Target, an HPt domain-containing protein from Ruegeria profundi (possibly one domain of it): MADLPLDADIFDTLQDTMGEGFVEDLVNTFLEEAPGLIKEMKAAMVVGDADKFRRGAHSLKSNANVFGATDLAKQARQLELGGLNSDNGPQIEALEDRYAEASAALIEWRDG

Starting binder, a nanobody: EVQLVESGGGLVQAGGSLRLSCVASGITSRMAAVAWYRQPPGNERDWVATILRGSTNYADSVKGRFTVSRDNAKNTLYLQMNSLEPEDTATYYCWDFFAGIWGQGTLVTVSS

Co-folded model of the target and the binder:
């Protein structure tokens, strides 16, 4: 069964608080910034920079929580807490899958 | 941990100007989505101005009088307040949407 990409209570509260037009701008900013965070985490894996990896995961978790992208936030949190390890490859792939789901839902909301 | 510290508040006569600063330390979000809010005495916190990657936005009550800006090299958000009115009296807070934290606030008092 497919998980919901965005928690409706969180996302609706954001819209109620800030207004739909502002949330569209915030979504666009997230979509521009988040791929860079994932790229920074991948680069940190290559060079063994545990602090940079954790900080990137933390940032992505915080960004995901803004929109209620709970599954993405949970995956990012697991990476933040677990840090660098020998099996980060599959963990990053899962993170990318959760980002794809969240970004698609945000784009559908923005464009629909 | 991310911390935001506001400064520049004080007592000013109506018609005067103040420039507020919000300095971010330990921040990893790159200040991509940051805002000023204010809380008048005994009231709820109201949105004032936001600066995103591609836009700035202002509440109608401050448009034309307040200017938000950002210095990414210094991780500092500014609010230039001109033509101040007694209704602008409030504690001013900065907010980082993606880090999910508030500053401690700086009090602005505008006397008539």
């Amino acid at each position: 069964m497919a998980d919901l990409p965005l928690d409706a209570d969180i996302f609706d509260t954001l819209q109620d608080t800030m207004g739909e037009g502002f949330v569209e701008d915030l979504v666009n900013t997230f979509l521009e910034e988040a791929p860079g965070l994932i790229k920074e985490m991948k680069a940190a894996m290559v060079v063994g920079d545990a602090d940079k990896f954790r900080r990137g995961a933390h940032s992505l978790k915080s960004n995901a929580n803004v929109f209620g992208a709970t599954d993405l936030a949970k995956q990012a949190r697991q990476l933040e807490l677990g840090g660098l390890n020998s099996d980060n490859g599959p963990q990053i792939e899962a993170l990318e899958d959760r980002y794809a789901e969240a970004s698609a839902a945000l784009i559908e909301w923005r464009d629909g | 941990e991310v911390q935001l510290v506001e400064s520049g508040g004080g007592l000013v006569q109506a018609g005067g100007s103040l420039r507020l600063s919000c300095v971010a330390s330990g921040i990893t979000s790159r200040m991509a989505a940051v805002a000023w809010y204010r809380q008048p005495p005994g009231n709820e916190r109201d949105w004032v101005a936001t600066i995103l990657r591609g836009s700035t936005n202002y509440a109608d009550s401050v448009k034309g009088r307040f200017t938000v800006s950002r210095d990414n090299a210094k991780n500092t958000l500014y609010l230039q307040m001109n033509s101040l009115e007694p209704e602008d009296t409030a504690t001013y807070y900065c907010w980082d949407f993606f880090a999910g934290i508030w500053g401690q606030g700086t009090l602005v008092t505008v006397s008539s």

The site is largely helical. Target M18, F22, L26, F30, V66 and F67 form a hydrophobic surface, with acidic D25, E32 and E33 alongside. At the start, binder W47, T50, L52, F97 and F98 lie against this surface, while binder R30 and R53 make salt bridges. Residues are numbered sequentially along each chain, not by an antibody scheme. All structures and binding effects here are computed, and none has been measured.

What happens in the first trial, with L to V at position 52? This CDR2 leucine rests against target F22, D25 and L26. Predicted binding is about the same, and the starting design stays. Valine keeps F22 and D25 but loses L26. Elsewhere, binder R30 and A32 give up contacts while F97 and F98 gain some, so the shifts may cancel.

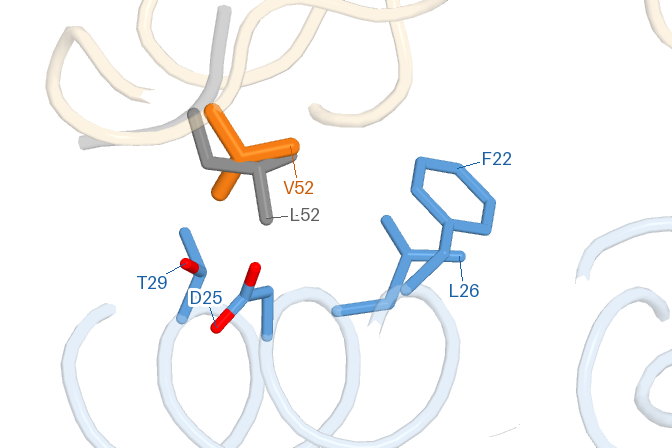
L to V at position 52 near target F22, D25 and L26, with the old side chain gray, the new one orange and target residues blue. In every panel, a dashed line is a polar contact in that particular model; the text counts only contacts that most of the models share.

How does the binder respond to F to G at position 97 with F to I at position 98? In CDR3, F97 touches target M18, F22 and L26, and F98 touches L26, T29, F30, N63, V66 and F67. The variant is less likely to bind, by the model, and has no reliable placement. Losing both rings probably strips too much hydrophobic surface, though their shares cannot be separated.

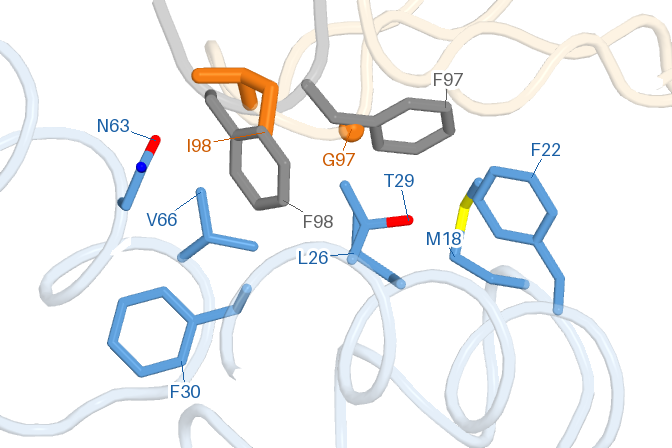
F to G at position 97 and F to I at position 98, with target M18, F22, L26 and F30.

What comes of T to G at position 28 together with L to V at position 52? Binder T28, in CDR1, only grazes target R55 and S59, while L52 lies on F22, D25 and L26. The result is a comparable predicted binder and is not kept. Glycine makes no lasting contact, and valine again loses L26. Binder F97 spreads to target N63, V66 and F67 without evident benefit.

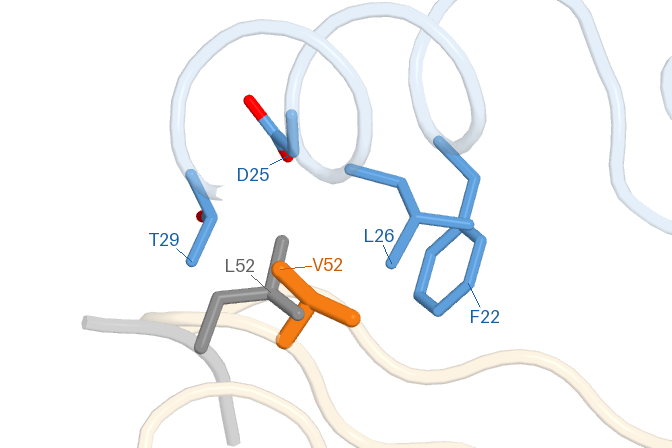
L to V at position 52, beside target F22, D25 and L26.

What does R to Y at position 53 do? This CDR2 arginine forms salt bridges with target E32 and E33. Predicted binding is weaker, and the model finds no dependable pose. Tyrosine is uncharged, so the likely cost is the lost attraction to the glutamates.

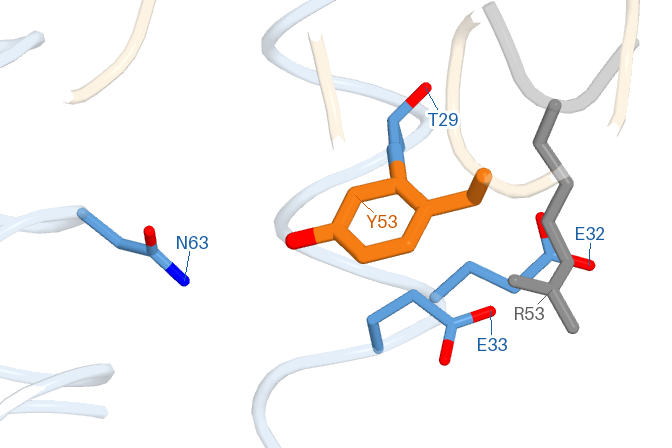
R to Y at position 53, near target T29, E32 and E33.

How does L to V at position 52 fare alongside G to Q at position 100? The leucine contacts target F22, D25 and L26, and the CDR3 glycine has no steady partner. This is a far better predicted binder and becomes the best design so far, carrying both substitutions forward. Q100 meets target S62, V52 keeps F22 and D25, and binder R53 now leans on D25, although R30 and A32 lose contacts. Since valine alone changes little, glutamine probably supplies the gain, perhaps also by making the loop less flexible.

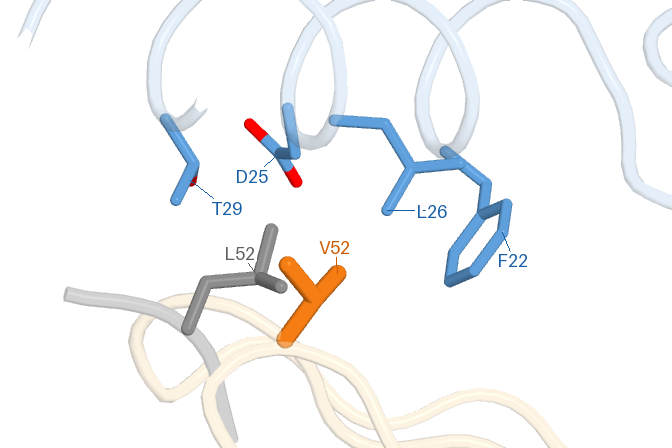
L to V at position 52, with target F22, D25, L26 and T29.

What follows from T to G at position 28 with F to L at position 97? T28 now has no consistent contact, whereas F97 covers target M18, F22 and L26. Predicted binding is much weaker, with no settled pose. Glycine at 28 was tolerated in an earlier pairing, so suspicion falls on leucine, whose shape may fit poorly even though it is hydrophobic.

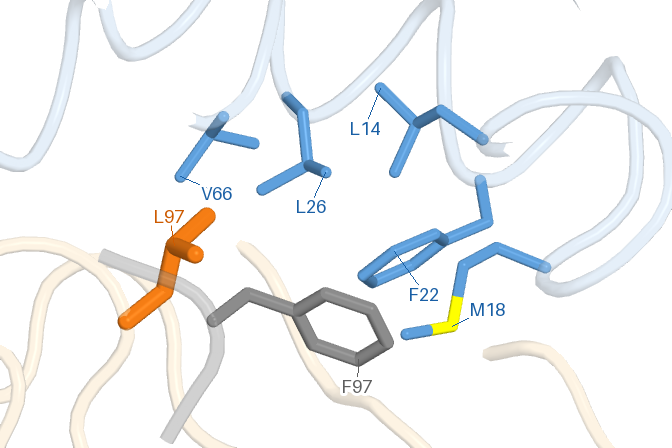
F to L at position 97, near target M18, F22, L26 and V66.

What is the effect of F to V at position 98 alone? The ring sits among target L26, T29, F30, N63, V66 and F67, and the residue's backbone hydrogen-bonds to S62. By the model, the variant is far less likely to bind, and its position becomes uncertain. Valine is presumably too small to fill the space, which suggests that this ring anchors the interface.

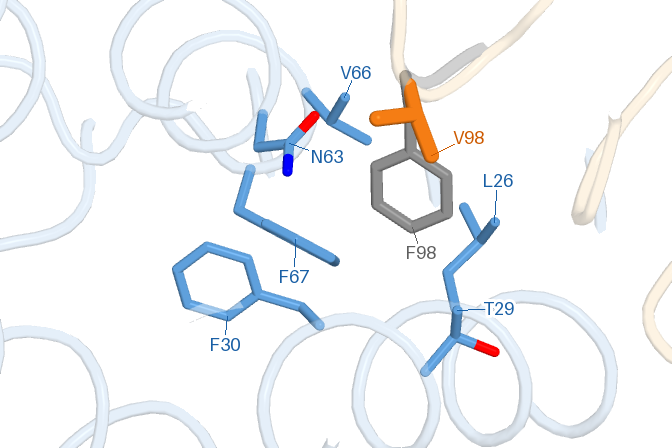
F to V at position 98, laid onto the earlier design's pose beside target L26, F30, V66 and F67.

Where do I to N at position 27 and A to V at position 33 lead? Both are in CDR1, where I27 rests on target R55 and A33 just brushes L26. They give a much poorer predicted binder that cannot be placed with confidence. Asparagine may give up useful hydrophobic contact, or valine may crowd the alanine's space.

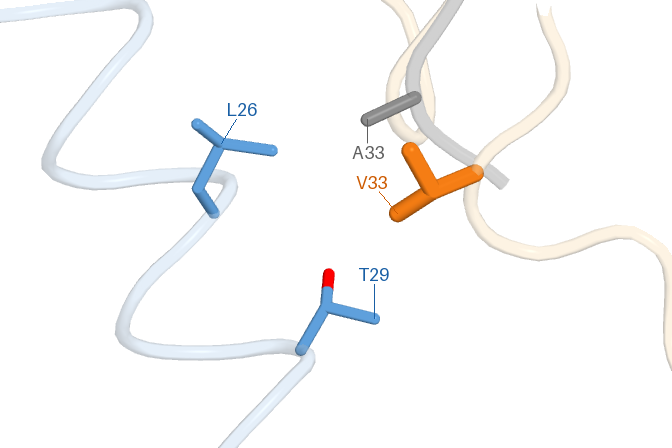
A to V at position 33, near target L26 and T29.

What about A to L at position 33 with R to K at position 53? A33 has only slight contact with target L26. R53 lies against D25, hydrogen-bonds to T29 and forms a salt bridge with E32. Predicted binding falls sharply, and no reliable pose emerges. Leucine may be too bulky, and lysine, though positive, may not reproduce arginine's hydrogen bonding. Either could be responsible.

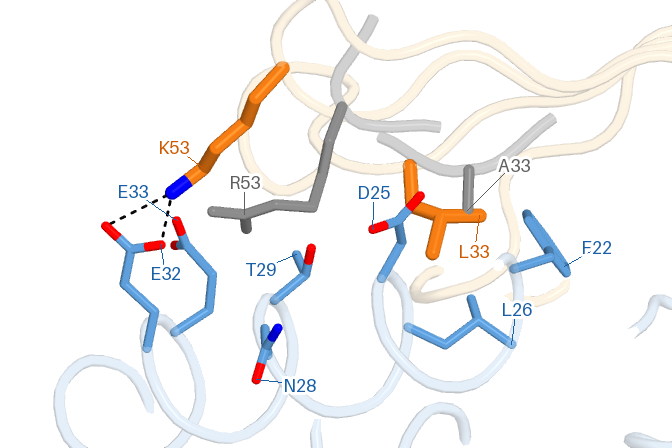
A to L at position 33 and R to K at position 53, with target D25, L26, T29 and E32.

How do T to G at position 50 and S to R at position 55 work out? In CDR2, T50 sits against target F22, and S55 scarcely reaches D25. The variant is more likely to bind, by the model, and both substitutions pass into the best design so far. Binder R55 lies along target G21 and D25, hydrogen-bonding to the G21 backbone and forming a salt bridge with D25. G50 only skims F22, and V52 now reaches L26. The new charge pairing is a plausible cause, but glycine may also let the surfaces settle closer.

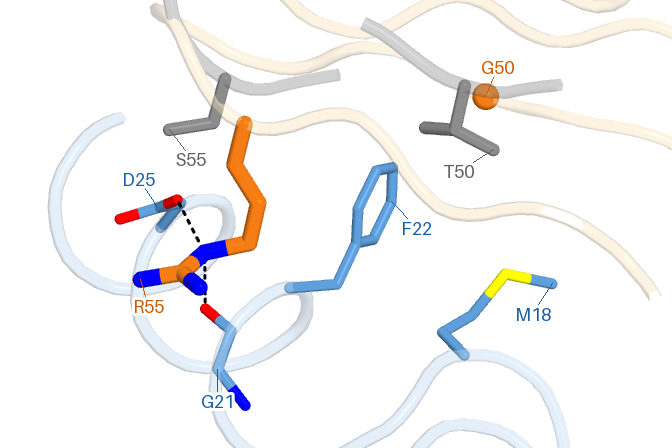
T to G at position 50 and S to R at position 55, with target G21, F22 and D25.

What results from R to K at position 30 plus I to F at position 51? Binder R30 has a salt bridge to target E33, and I51 makes marginal contact with F22. Predicted binding hardly moves, so neither is adopted. Lysine preserves the salt bridge, and phenylalanine is as peripheral as isoleucine, which may explain the indifference.

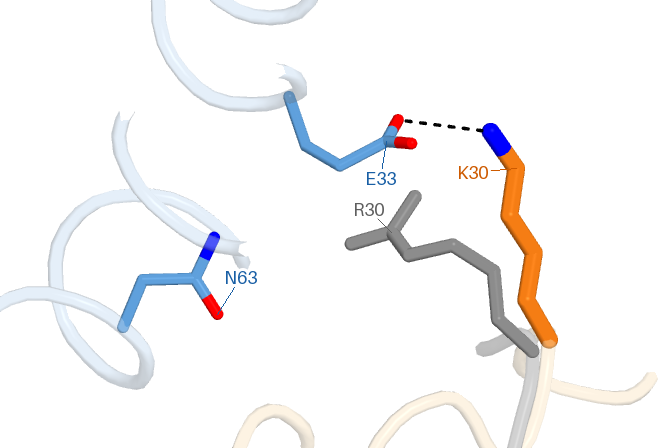
R to K at position 30, near target E33 and N63.

How does the design take A to S at position 33 and I to T at position 51? The old residues lightly touch target L26 and F22, respectively. It becomes a far poorer predicted binder. Serine grazes L26 and T29, and threonine still grazes F22, so the contacts do not explain the drop. The added polar groups might disturb the binder's own packing.

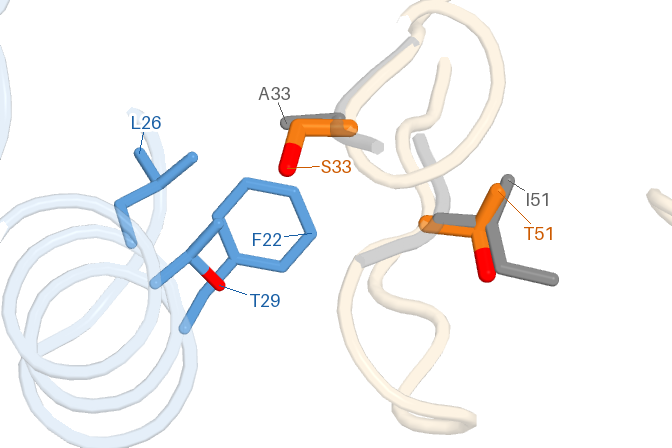
A to S at position 33 and I to T at position 51, with target F22, L26 and T29.

What happens with R to G at position 53 and R to S at position 55? Binder R53 engages target D25, T29 and E32, while R55 holds G21 and D25. Predicted binding is far weaker. Glycine is left with a faint touch on T29, and serine with one on D25. The salt bridges and hydrogen bonds of both arginines disappear, which probably accounts for the loss.

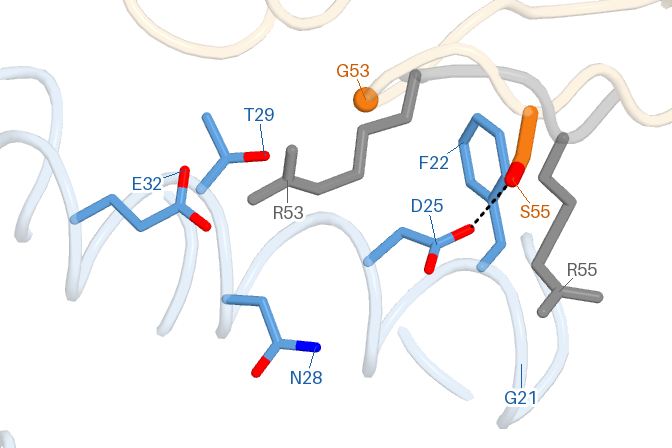
R to G at position 53 and R to S at position 55, near target G21, D25, T29 and E32.

What does R to K at position 30 bring when paired with R to S at position 53? R30 pairs with target E33, and R53 contacts D25, T29 and E32. The model makes this variant less likely to bind. Serine retains a hydrogen bond to T29 but loses D25 and E32, and lysine has no stable contact this time. Lysine was tolerated earlier, so position 53 is the likelier cause.

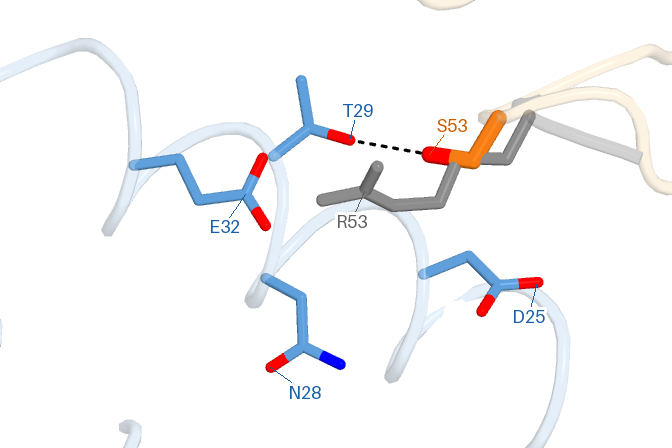
R to S at position 53, with target D25, T29 and E32.

How does F to I at position 97 perform on its own? The phenylalanine lies on target M18, F22 and L26. Predicted binding is stronger, and isoleucine joins the best design so far. It keeps those contacts and adds V66. Given the earlier result with leucine, the advantage probably lies in shape, since isoleucine branches closer to the backbone and may sit more snugly.

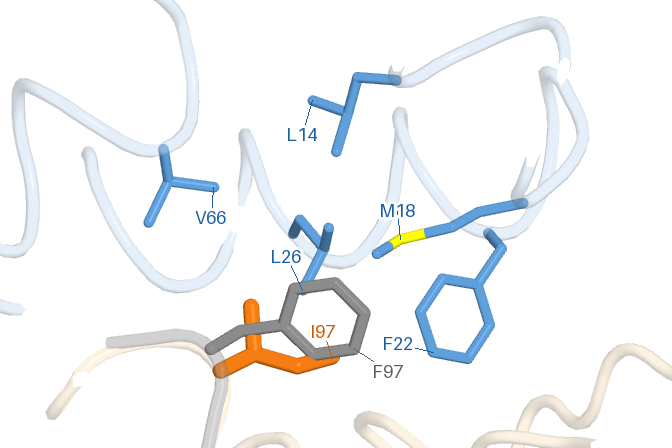
F to I at position 97, among target M18, F22, L26 and V66.

What is the outcome of I to R at position 97 with F to P at position 98? I97 contacts target M18, F22, L26 and V66, while F98 fills the space by L26, F30 and F67 and bonds to S62 through its backbone. The variant is much less likely to bind, by the model, and lacks a dependable pose. Arginine brings charge to a hydrophobic surface, and proline removes the aromatic ring and constrains the backbone. Both could contribute.

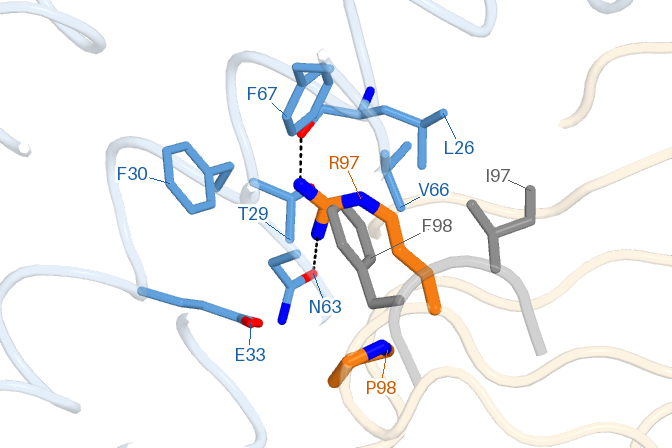
I to R at position 97 and F to P at position 98, with target L26, F30, V66 and F67.

What does T to I at position 56 change? This CDR2 threonine only brushes target F22. Predicted binding is essentially unchanged, and threonine stays. Isoleucine finds no steady partner, suggesting that this side chain contributes little to the interface.

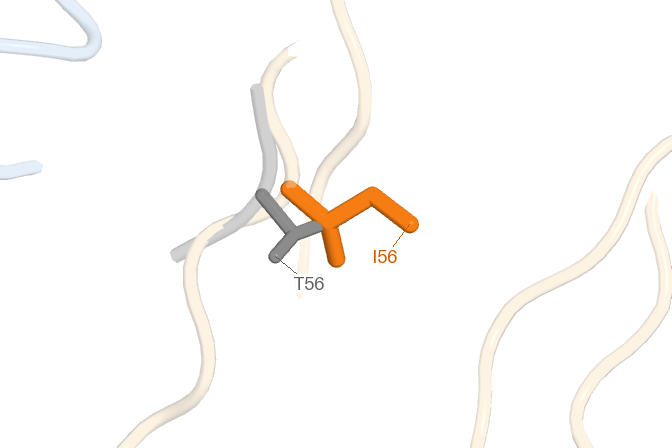
T to I at position 56, with no target residue near enough to draw.

How do N to W at position 57 and F to V at position 98 turn out? Binder N57 hydrogen-bonds to the backbone of target M18 and rests on F22, while F98 occupies its place among L26, F30, V66 and F67. This is a much poorer predicted binder, with no clear placement. Valine at 98 already caused a large predicted loss alone, so the trial says little about tryptophan.

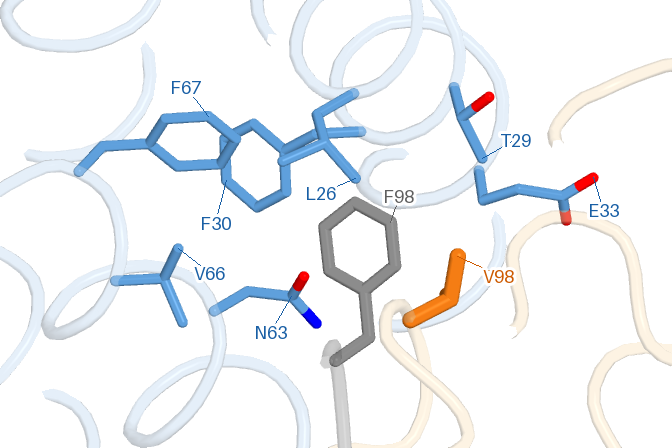
F to V at position 98, near target L26, F30, V66 and F67.

What comes of G to M at position 50 with Q to A at position 100? G50 just touches target F22, and Q100 now only skims S62, N65 and V66. Predicted binding is far weaker, and the pose is uncertain. Methionine may crowd F22, while alanine removes the glutamine linked to an earlier gain. The trial cannot tell these apart.

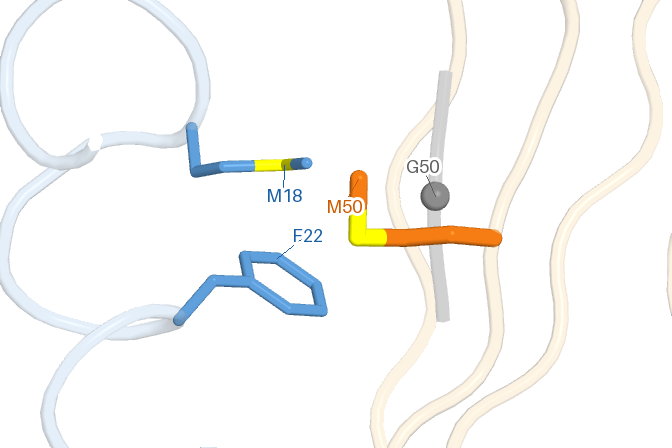
G to M at position 50, beside target M18 and F22.

The best design overall carries G50, V52, R55, I97 and Q100. It is a far better predicted binder than the start, with a confidently modelled interface.

Its sequence is: EVQLVESGGGLVQAGGSLRLSCVASGITSRMAAVAWYRQPPGNERDWVAGIVRGRTNYADSVKGRFTVSRDNAKNTLYLQMNSLEPEDTATYYCWDIFAQIWGQGTLVTVSS

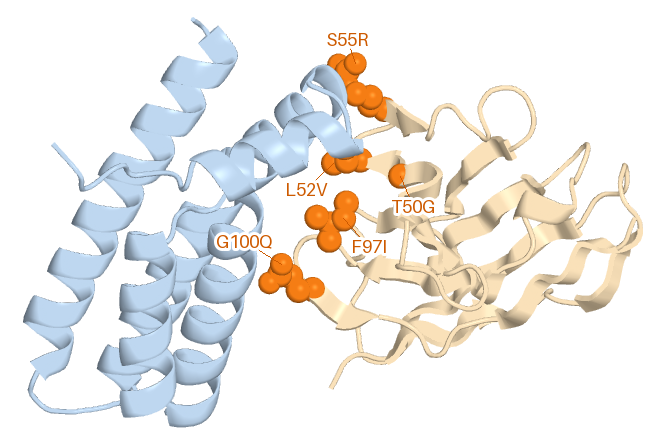
The final complex, with the target pale blue, the binder pale orange and side chains that differ from the start as orange spheres.

For this target, the predictions favor a closely fitted hydrophobic center. Binder F98 supplies a large ring against target L26, F30, V66 and F67, and I97 fits against M18, F22, L26 and V66. Binder V52 and framework W47 extend the cover around target F22, and N57 bonds to the M18 backbone. At the acidic edge, the predictions favor arginine at binder positions 53 and 55, pairing with target E32 and D25. They also favor keeping A33, G50 and Q100, although these were only changed in combination.

The model disfavors shrinking F98 and removing the charge at position 53. Variants with glycine, leucine or arginine at 97, a larger residue at 33 or methionine at 50 also do poorly, each alongside another substitution. Peripheral changes at binder positions 28, 30 and 56 offer no predicted gain.